Side-chain choices for a minibinder against a TrmO family methyltransferase domain-containing protein

How does a small protein grip a surface that mixes exposed strand backbone, nonpolar side chains and charged loops? Covering nonpolar groups is generally favorable, but polar groups that lose their water need new partners. A 71-residue minibinder faces this problem on its target, a TrmO family methyltransferase domain-containing protein from Streptomyces. All structures and binding effects here are computed, not measured.

Target sequence: MGGHTGCLDDYKGGVTSIIRLVPSIPASALQGIEEFSHLQVIWHCHLGSDQDIELEPRSPRDNLAWPATGGLMHRNARRPARIGTSYPRILKAESRDIHVVDLDADDGTPVIDLAPVFTEMLPRGAVTQPAWPTEMLRNYWREADERP

Starting binder, the first working design: SKLKYLLFVALPSEDYLQLVRDINEDSDKSPEEIALAALRKVFPNASEETLREDAREIVATFRRNGYIPAD

Here is the predicted structure of the unmutated complex.
Amino acid sequence: MGGHTGCLDDYKGGVTSIIRLVPSIPASALQGIEEFSHLQVIWHCHLGSDQDIELEPRSPRDNLAWPATGGLMHRNARRPARIGTSYPRILKAESRDIHVVDLDADDGTPVIDLAPVFTEMLPRGAVTQPAWPTEMLRNYWREADERP
Amino acid sequence: SKLKYLLFVALPSEDYLQLVRDINEDSDKSPEEIALAALRKVFPNASEETLREDAREIVATFRRNGYIPAD
């Protein structure tokens, strides 16, 4: 559900996160990061265990107004691998800390891989989706301090 | 903006999955000892001090998100 690993359904735009490398990784593993604007970040939702895995069709967020959708077509923690992906923007890297914005994973979530985003590896062509993700996620990136 | 911390665990996939299984196993070893054993396998040239710091950060991350029970 929305790449979120905790209890919240939506994220806030403009939230800064630090991705910290374990001390055994040399800082030189990040050499060149300053030339890129975005990371692909792969993280793991461990909570809920294997017993929560659901492959059969269900309505997203149990909202019966939305069509029953197969388990692999949801982006939630009930997937077999329980991984999520995010594409945060890089602010800076200092020592073993990468400062990013718009990383849609909860505080403390383990990161299992990261890589720079290359333009050529983005989806080619127009991206389409049914109405339900648009409806479900309309406030996904709303700024916490936005005012009407 | 509110600040979040996420730890890049940096283990090969098989070792990461094994760590997740082992750390939830009912055993006499502490979570930190289990993590340390996995880390020594992956980083054989790292100092003991560095590996212990890695292990503490990994276990703290797993506890914060409930991957290891608080009780």

1. Q: Would L39Y be preferred over the working design for engaging the target? A: Yes, it is predicted to bind far better. Leucine, in the binder's second helix, has no steady target contact, whereas the longer tyrosine reaches target V22. Binder E57 also gains a salt bridge to target R20, so the benefit may be partly indirect. L39Y is carried forward.

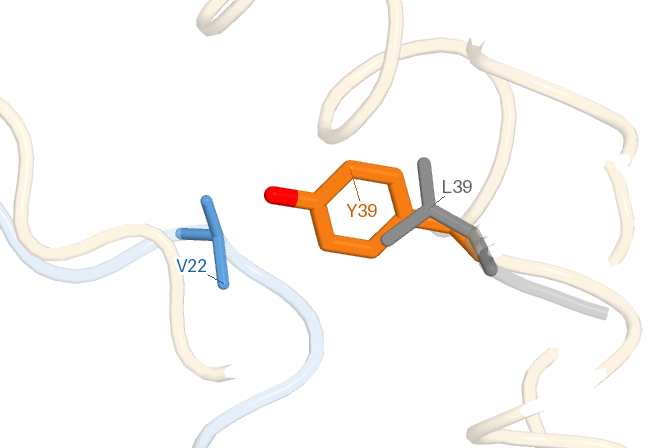
L39Y beside target V22, with the old side chain gray, the new one orange and the target blue. Here and below, any dashes link polar atoms that lie close in one sampled model; only those that persist from model to model count as bonds in the text.

2. Q: What happens to binding with L6N/A10N? A: Predicted binding falls sharply. In the binder's strand, N6 hydrogen-bonds to target backbone but loses leucine's packing against target T109 and V111. In the following loop, N10 adds a bond to target S24. These bonds may not repay the cost of burying polar amides, though neither substitution is tested alone.

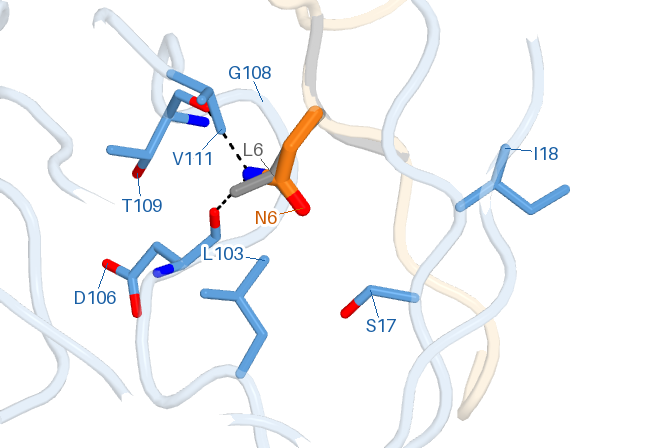
L6N among target L103, D106, T109 and V111.

3. Q: Would F8P be a gain or a loss for binding? A: A large predicted loss. Binder F8 pairs its backbone with target R20 and V22 and rests against target L21 and V111 through L114. The variant cannot be placed reliably. Proline lacks both the aromatic ring and a backbone NH, so it probably disrupts packing and strand pairing together.

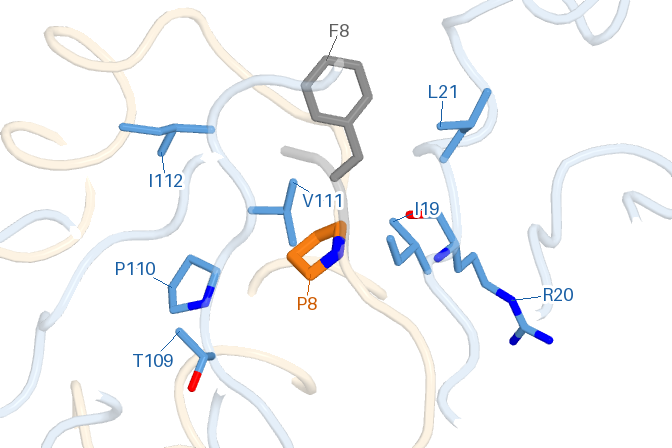
F8P laid onto the earlier design's pose, near target R20, L21, V111 and I112.

4. Q: Does L6S give the target a stronger partner than the working design? A: No, a weaker one is predicted. Serine keeps the strand pairing and bonds to the backbone of target T109, but gives up leucine's packing with target L103, T109 and V111. This pocket appears to prefer nonpolar bulk to another hydrogen bond.

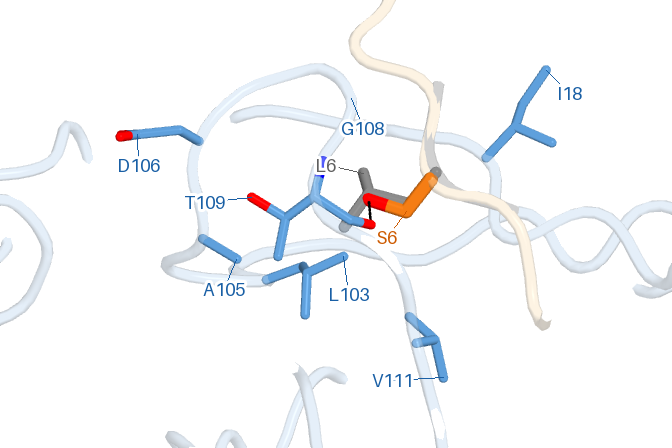
L6S near target L103, T109 and V111.

5. Q: Would L6I/F8G be preferred over the working design? A: No, the working design is expected to bind far better. No dependable arrangement emerges for the variant, so its contacts are unknown. Glycine removes the binder ring that meets target L21 and I112, and isoleucine reshapes the side chain facing target L103; either could contribute.

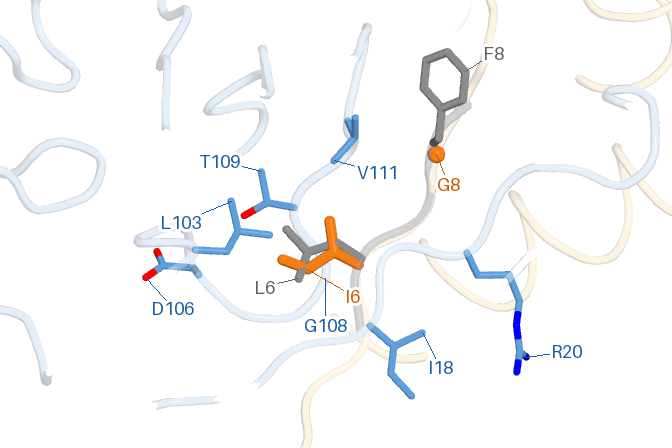
L6I/F8G with target I18, R20, L103 and V111.

6. Q: What happens to binding if A10E is introduced? A: Computed binding drops steeply. Both side chains touch target I25 from the binder's loop, so the contacts do not explain the result. Placing a larger, charged group against a nonpolar residue is a plausible cost.

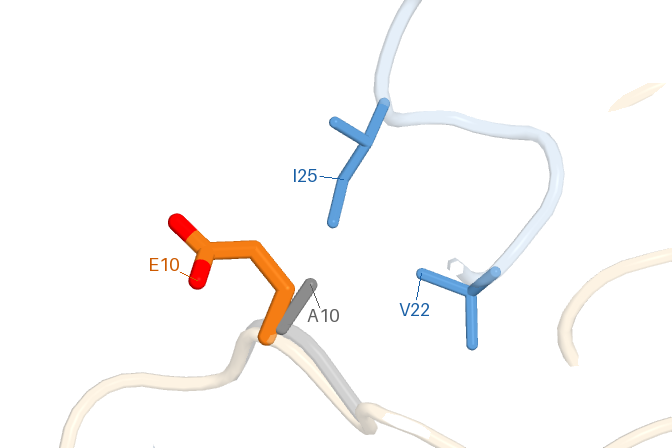
A10E beside target V22 and I25.

7. Q: Is L7Y a gain or a loss? A: A large loss in modelled binding. On the binder's strand, tyrosine keeps leucine's contact with target R20 but not with V22. Binder F8 loses its backbone bond to target V22, and binder E57 its salt bridge to target R20, suggesting that the ring crowds its neighbors.

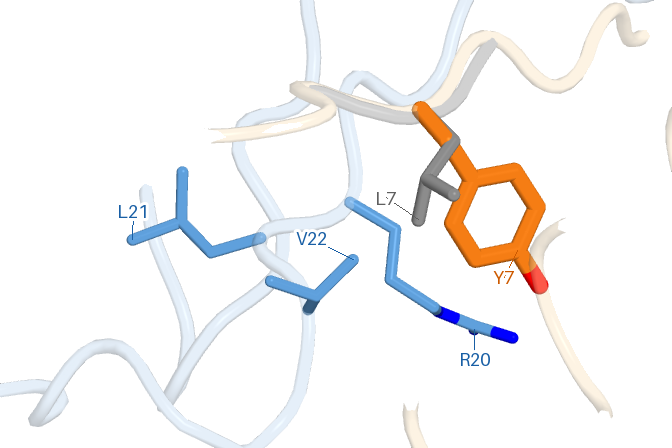
L7Y near target R20, L21 and V22.

8. Q: Does E53M make a stronger partner? A: No, a roughly equivalent one is predicted. In the binder's third helix, glutamate and methionine both lean on target P23, so the charge seems to matter little here. The working design keeps E53.

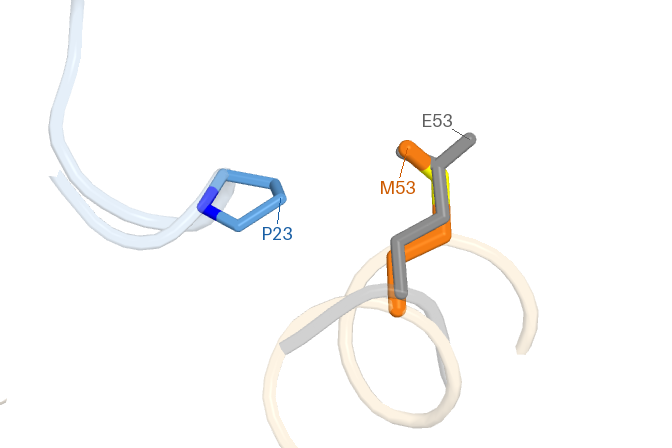
E53M beside target P23.

9. Q: Would Y16H/N65Y engage the target better than the working design? A: No, its predicted binding is far worse. In the binder's first helix, H16 still touches target H44 but loses tyrosine's hydrogen bond to it and the contacts with target P110 and I112. In the third helix, Y65 bonds to target D107 instead of H46. Either change could be responsible.

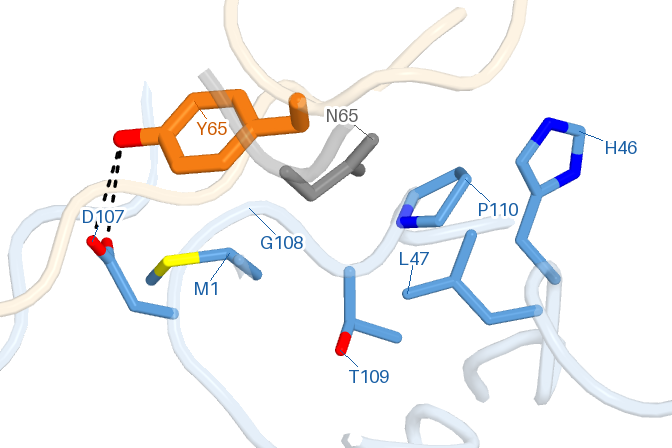
N65Y among target H46, D107 and G108.

10. Q: How does binding respond to Y16L/D54W? A: It is predicted to decrease greatly, and the variant has no trustworthy placement. Leucine cannot make tyrosine's hydrogen bond to target H44, while tryptophan replaces a compact third-helix aspartate that bonds to both the side chain and backbone of target S24. Both losses may matter.

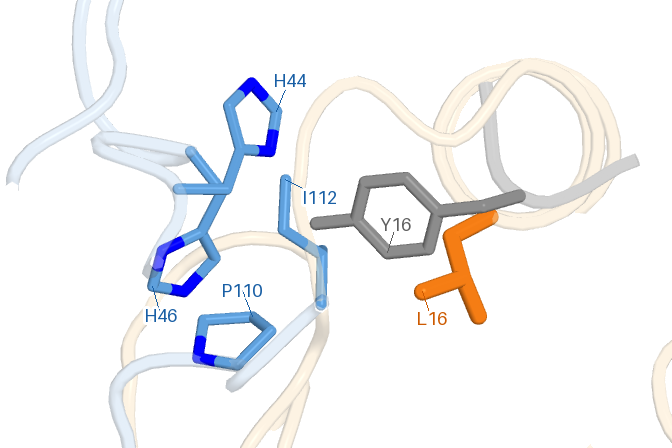
Y16L laid onto the earlier design's pose, near target H44, H46, P110 and I112.

11. Q: Would K4M/R64M be a gain or a loss? A: A large computed loss. On the binder's strand, M4 keeps the backbone pairing but loses lysine's bonds to the backbone of target L103 and A105. In the third helix, M64 loses arginine's salt bridge to target D107. Taken together, the pair suggests that this acidic target loop favors positive hydrogen-bond donors.

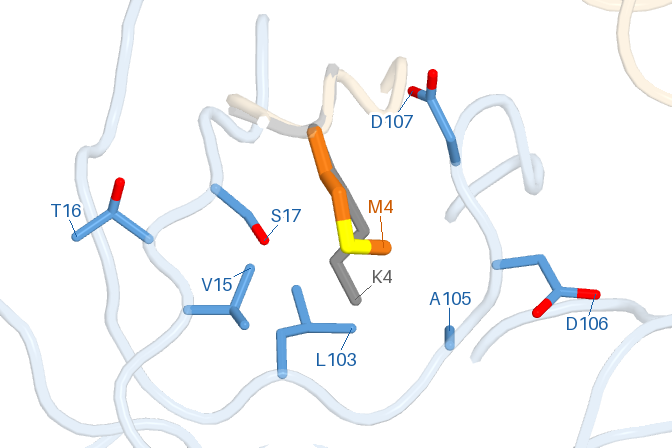
K4M near target S17, L103, A105 and D107.

12. Q: Does L6F/T61L give the target a stronger partner? A: Yes, a stronger one is predicted. Binder F6 keeps leucine's contacts and adds target S17, I19, A105 and D106. In the third helix, L61 touches target P110 as well as the G108 that threonine reaches. Fuller packing probably helps, though the credit cannot be divided. Both substitutions join the working design.

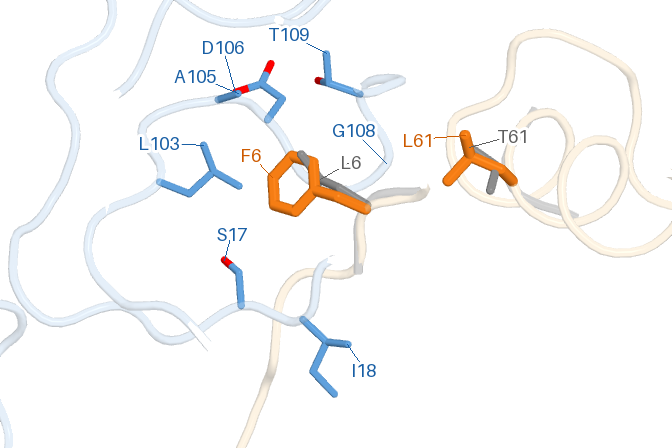
L6F/T61L with target S17, L103, A105, D106 and G108.

13. Q: Would Y16Q/F43H be preferred over the working design? A: No, it is expected to bind far worse. Binder Q16 trades tyrosine's contacts with target H44, P110 and I112 for a bond to target H46. In a binder loop, H43 only grazes target S24, where phenylalanine makes steady contact. Lost packing at either position may be the cause.

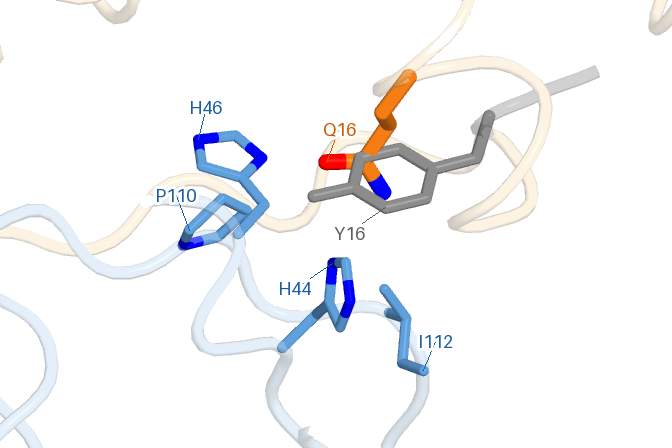
Y16Q near target H44, H46, P110 and I112.

14. Q: What happens to binding with L61W? A: Modelled binding decreases. Tryptophan keeps leucine's contacts and adds target T109, but binder Y16 leaves target H44 and I112 for H46. The bulkier ring seems to gain its own contact at a neighbor's expense.

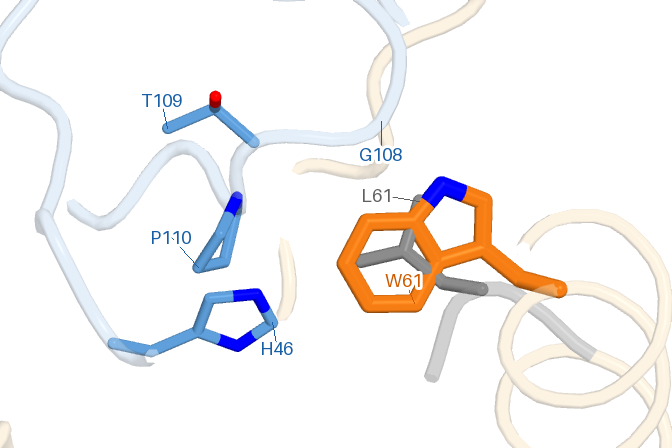
L61W beside target H46, G108, T109 and P110.

15. Q: Is Y16R a gain or a loss for binding? A: A large predicted loss. Arginine hydrogen-bonds to target H44 and H46 but lacks tyrosine's packing with target P110 and I112, and binder N65 loses its bond to target H46. Polar contacts apparently cannot replace a ring lying across that nonpolar patch.

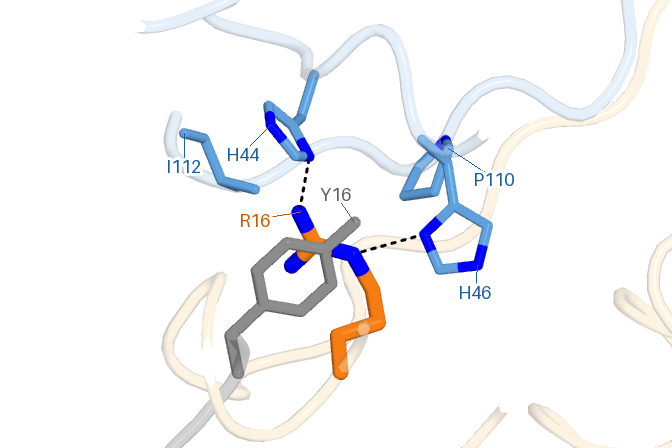
Y16R among target H44, H46, P110 and I112.

16. Q: Does Y39W/F43W make a stronger partner? A: No, a much weaker one is predicted. Binder W39 merely brushes target V22, against which tyrosine sits, and W43 meets target I25 where phenylalanine meets S24. The larger rings may fit this target loop poorly, but their effects are not separated.

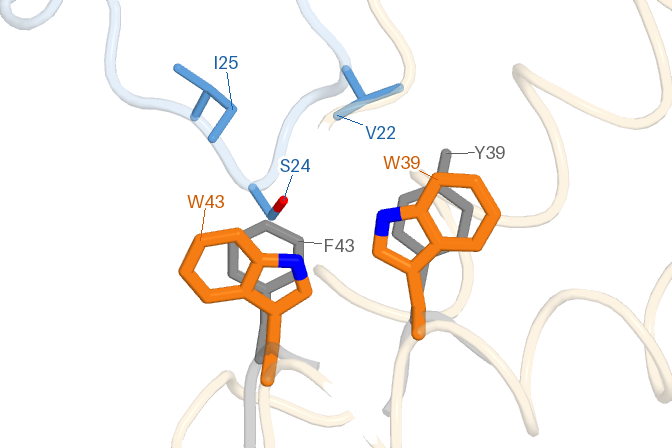
Y39W/F43W near target V22, S24 and I25.

17. Q: Would S13L/Y67H be preferred over the working design? A: Yes, it is predicted to bind better. In the binder's first helix, L13 lightly touches target I112, whereas serine has no steady contact. Binder loop residue H67 keeps tyrosine's contact with target H46 but loses L47, and binder D54 gains contact with target V22. These small shifts do not clearly explain the gain. Both substitutions are kept.

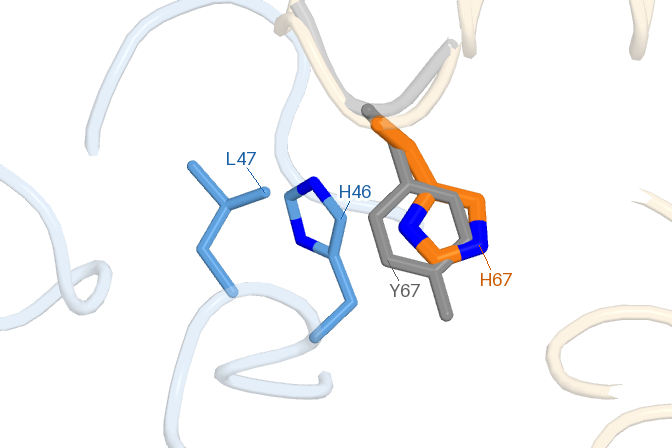
Y67H beside target H46 and L47.

The best design overall carries L6F/S13L/L39Y/T61L/Y67H. Its interface is modelled with confidence, and it is predicted to bind far better than the start.

Final sequence: SKLKYFLFVALPLEDYLQLVRDINEDSDKSPEEIALAAYRKVFPNASEETLREDAREIVALFRRNGHIPAD

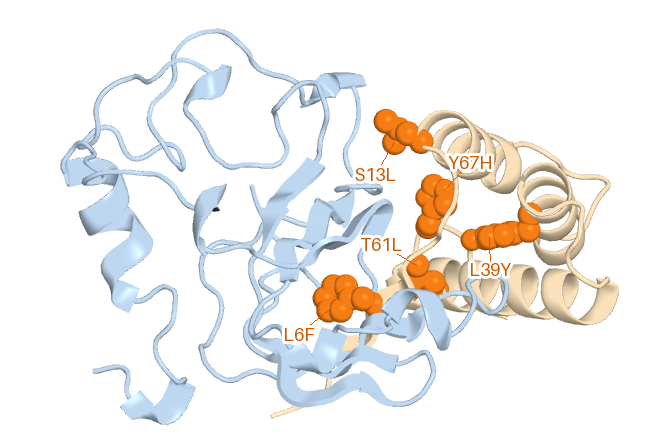
The final complex, with the target pale blue, the binder pale orange and the side chains that differ from the start as orange spheres.

The predictions favor a binder whose residues 4 to 9 pair with target backbone on both sides. Along that stretch they favor lysine at 4, a large nonpolar residue at 6, leucine at 7 and phenylalanine at 8, followed by a small alanine at 10. Beyond it, they favor binder Y16 across target H44, P110 and I112, and binder Y39 against target V22. Support for binder K4, F6, L13, F43, D54, L61, R64, N65 and H67 comes mainly from paired substitutions, so their individual roles are less certain.

The predictions disfavor proline in the binder's strand, small polar residues at 6, negative charge at 10, the tested replacements for Y16, and bulkier rings at 7, at 61, or at 39 and 43 together. On this surface, an added hydrogen bond is not expected to make up for lost nonpolar packing.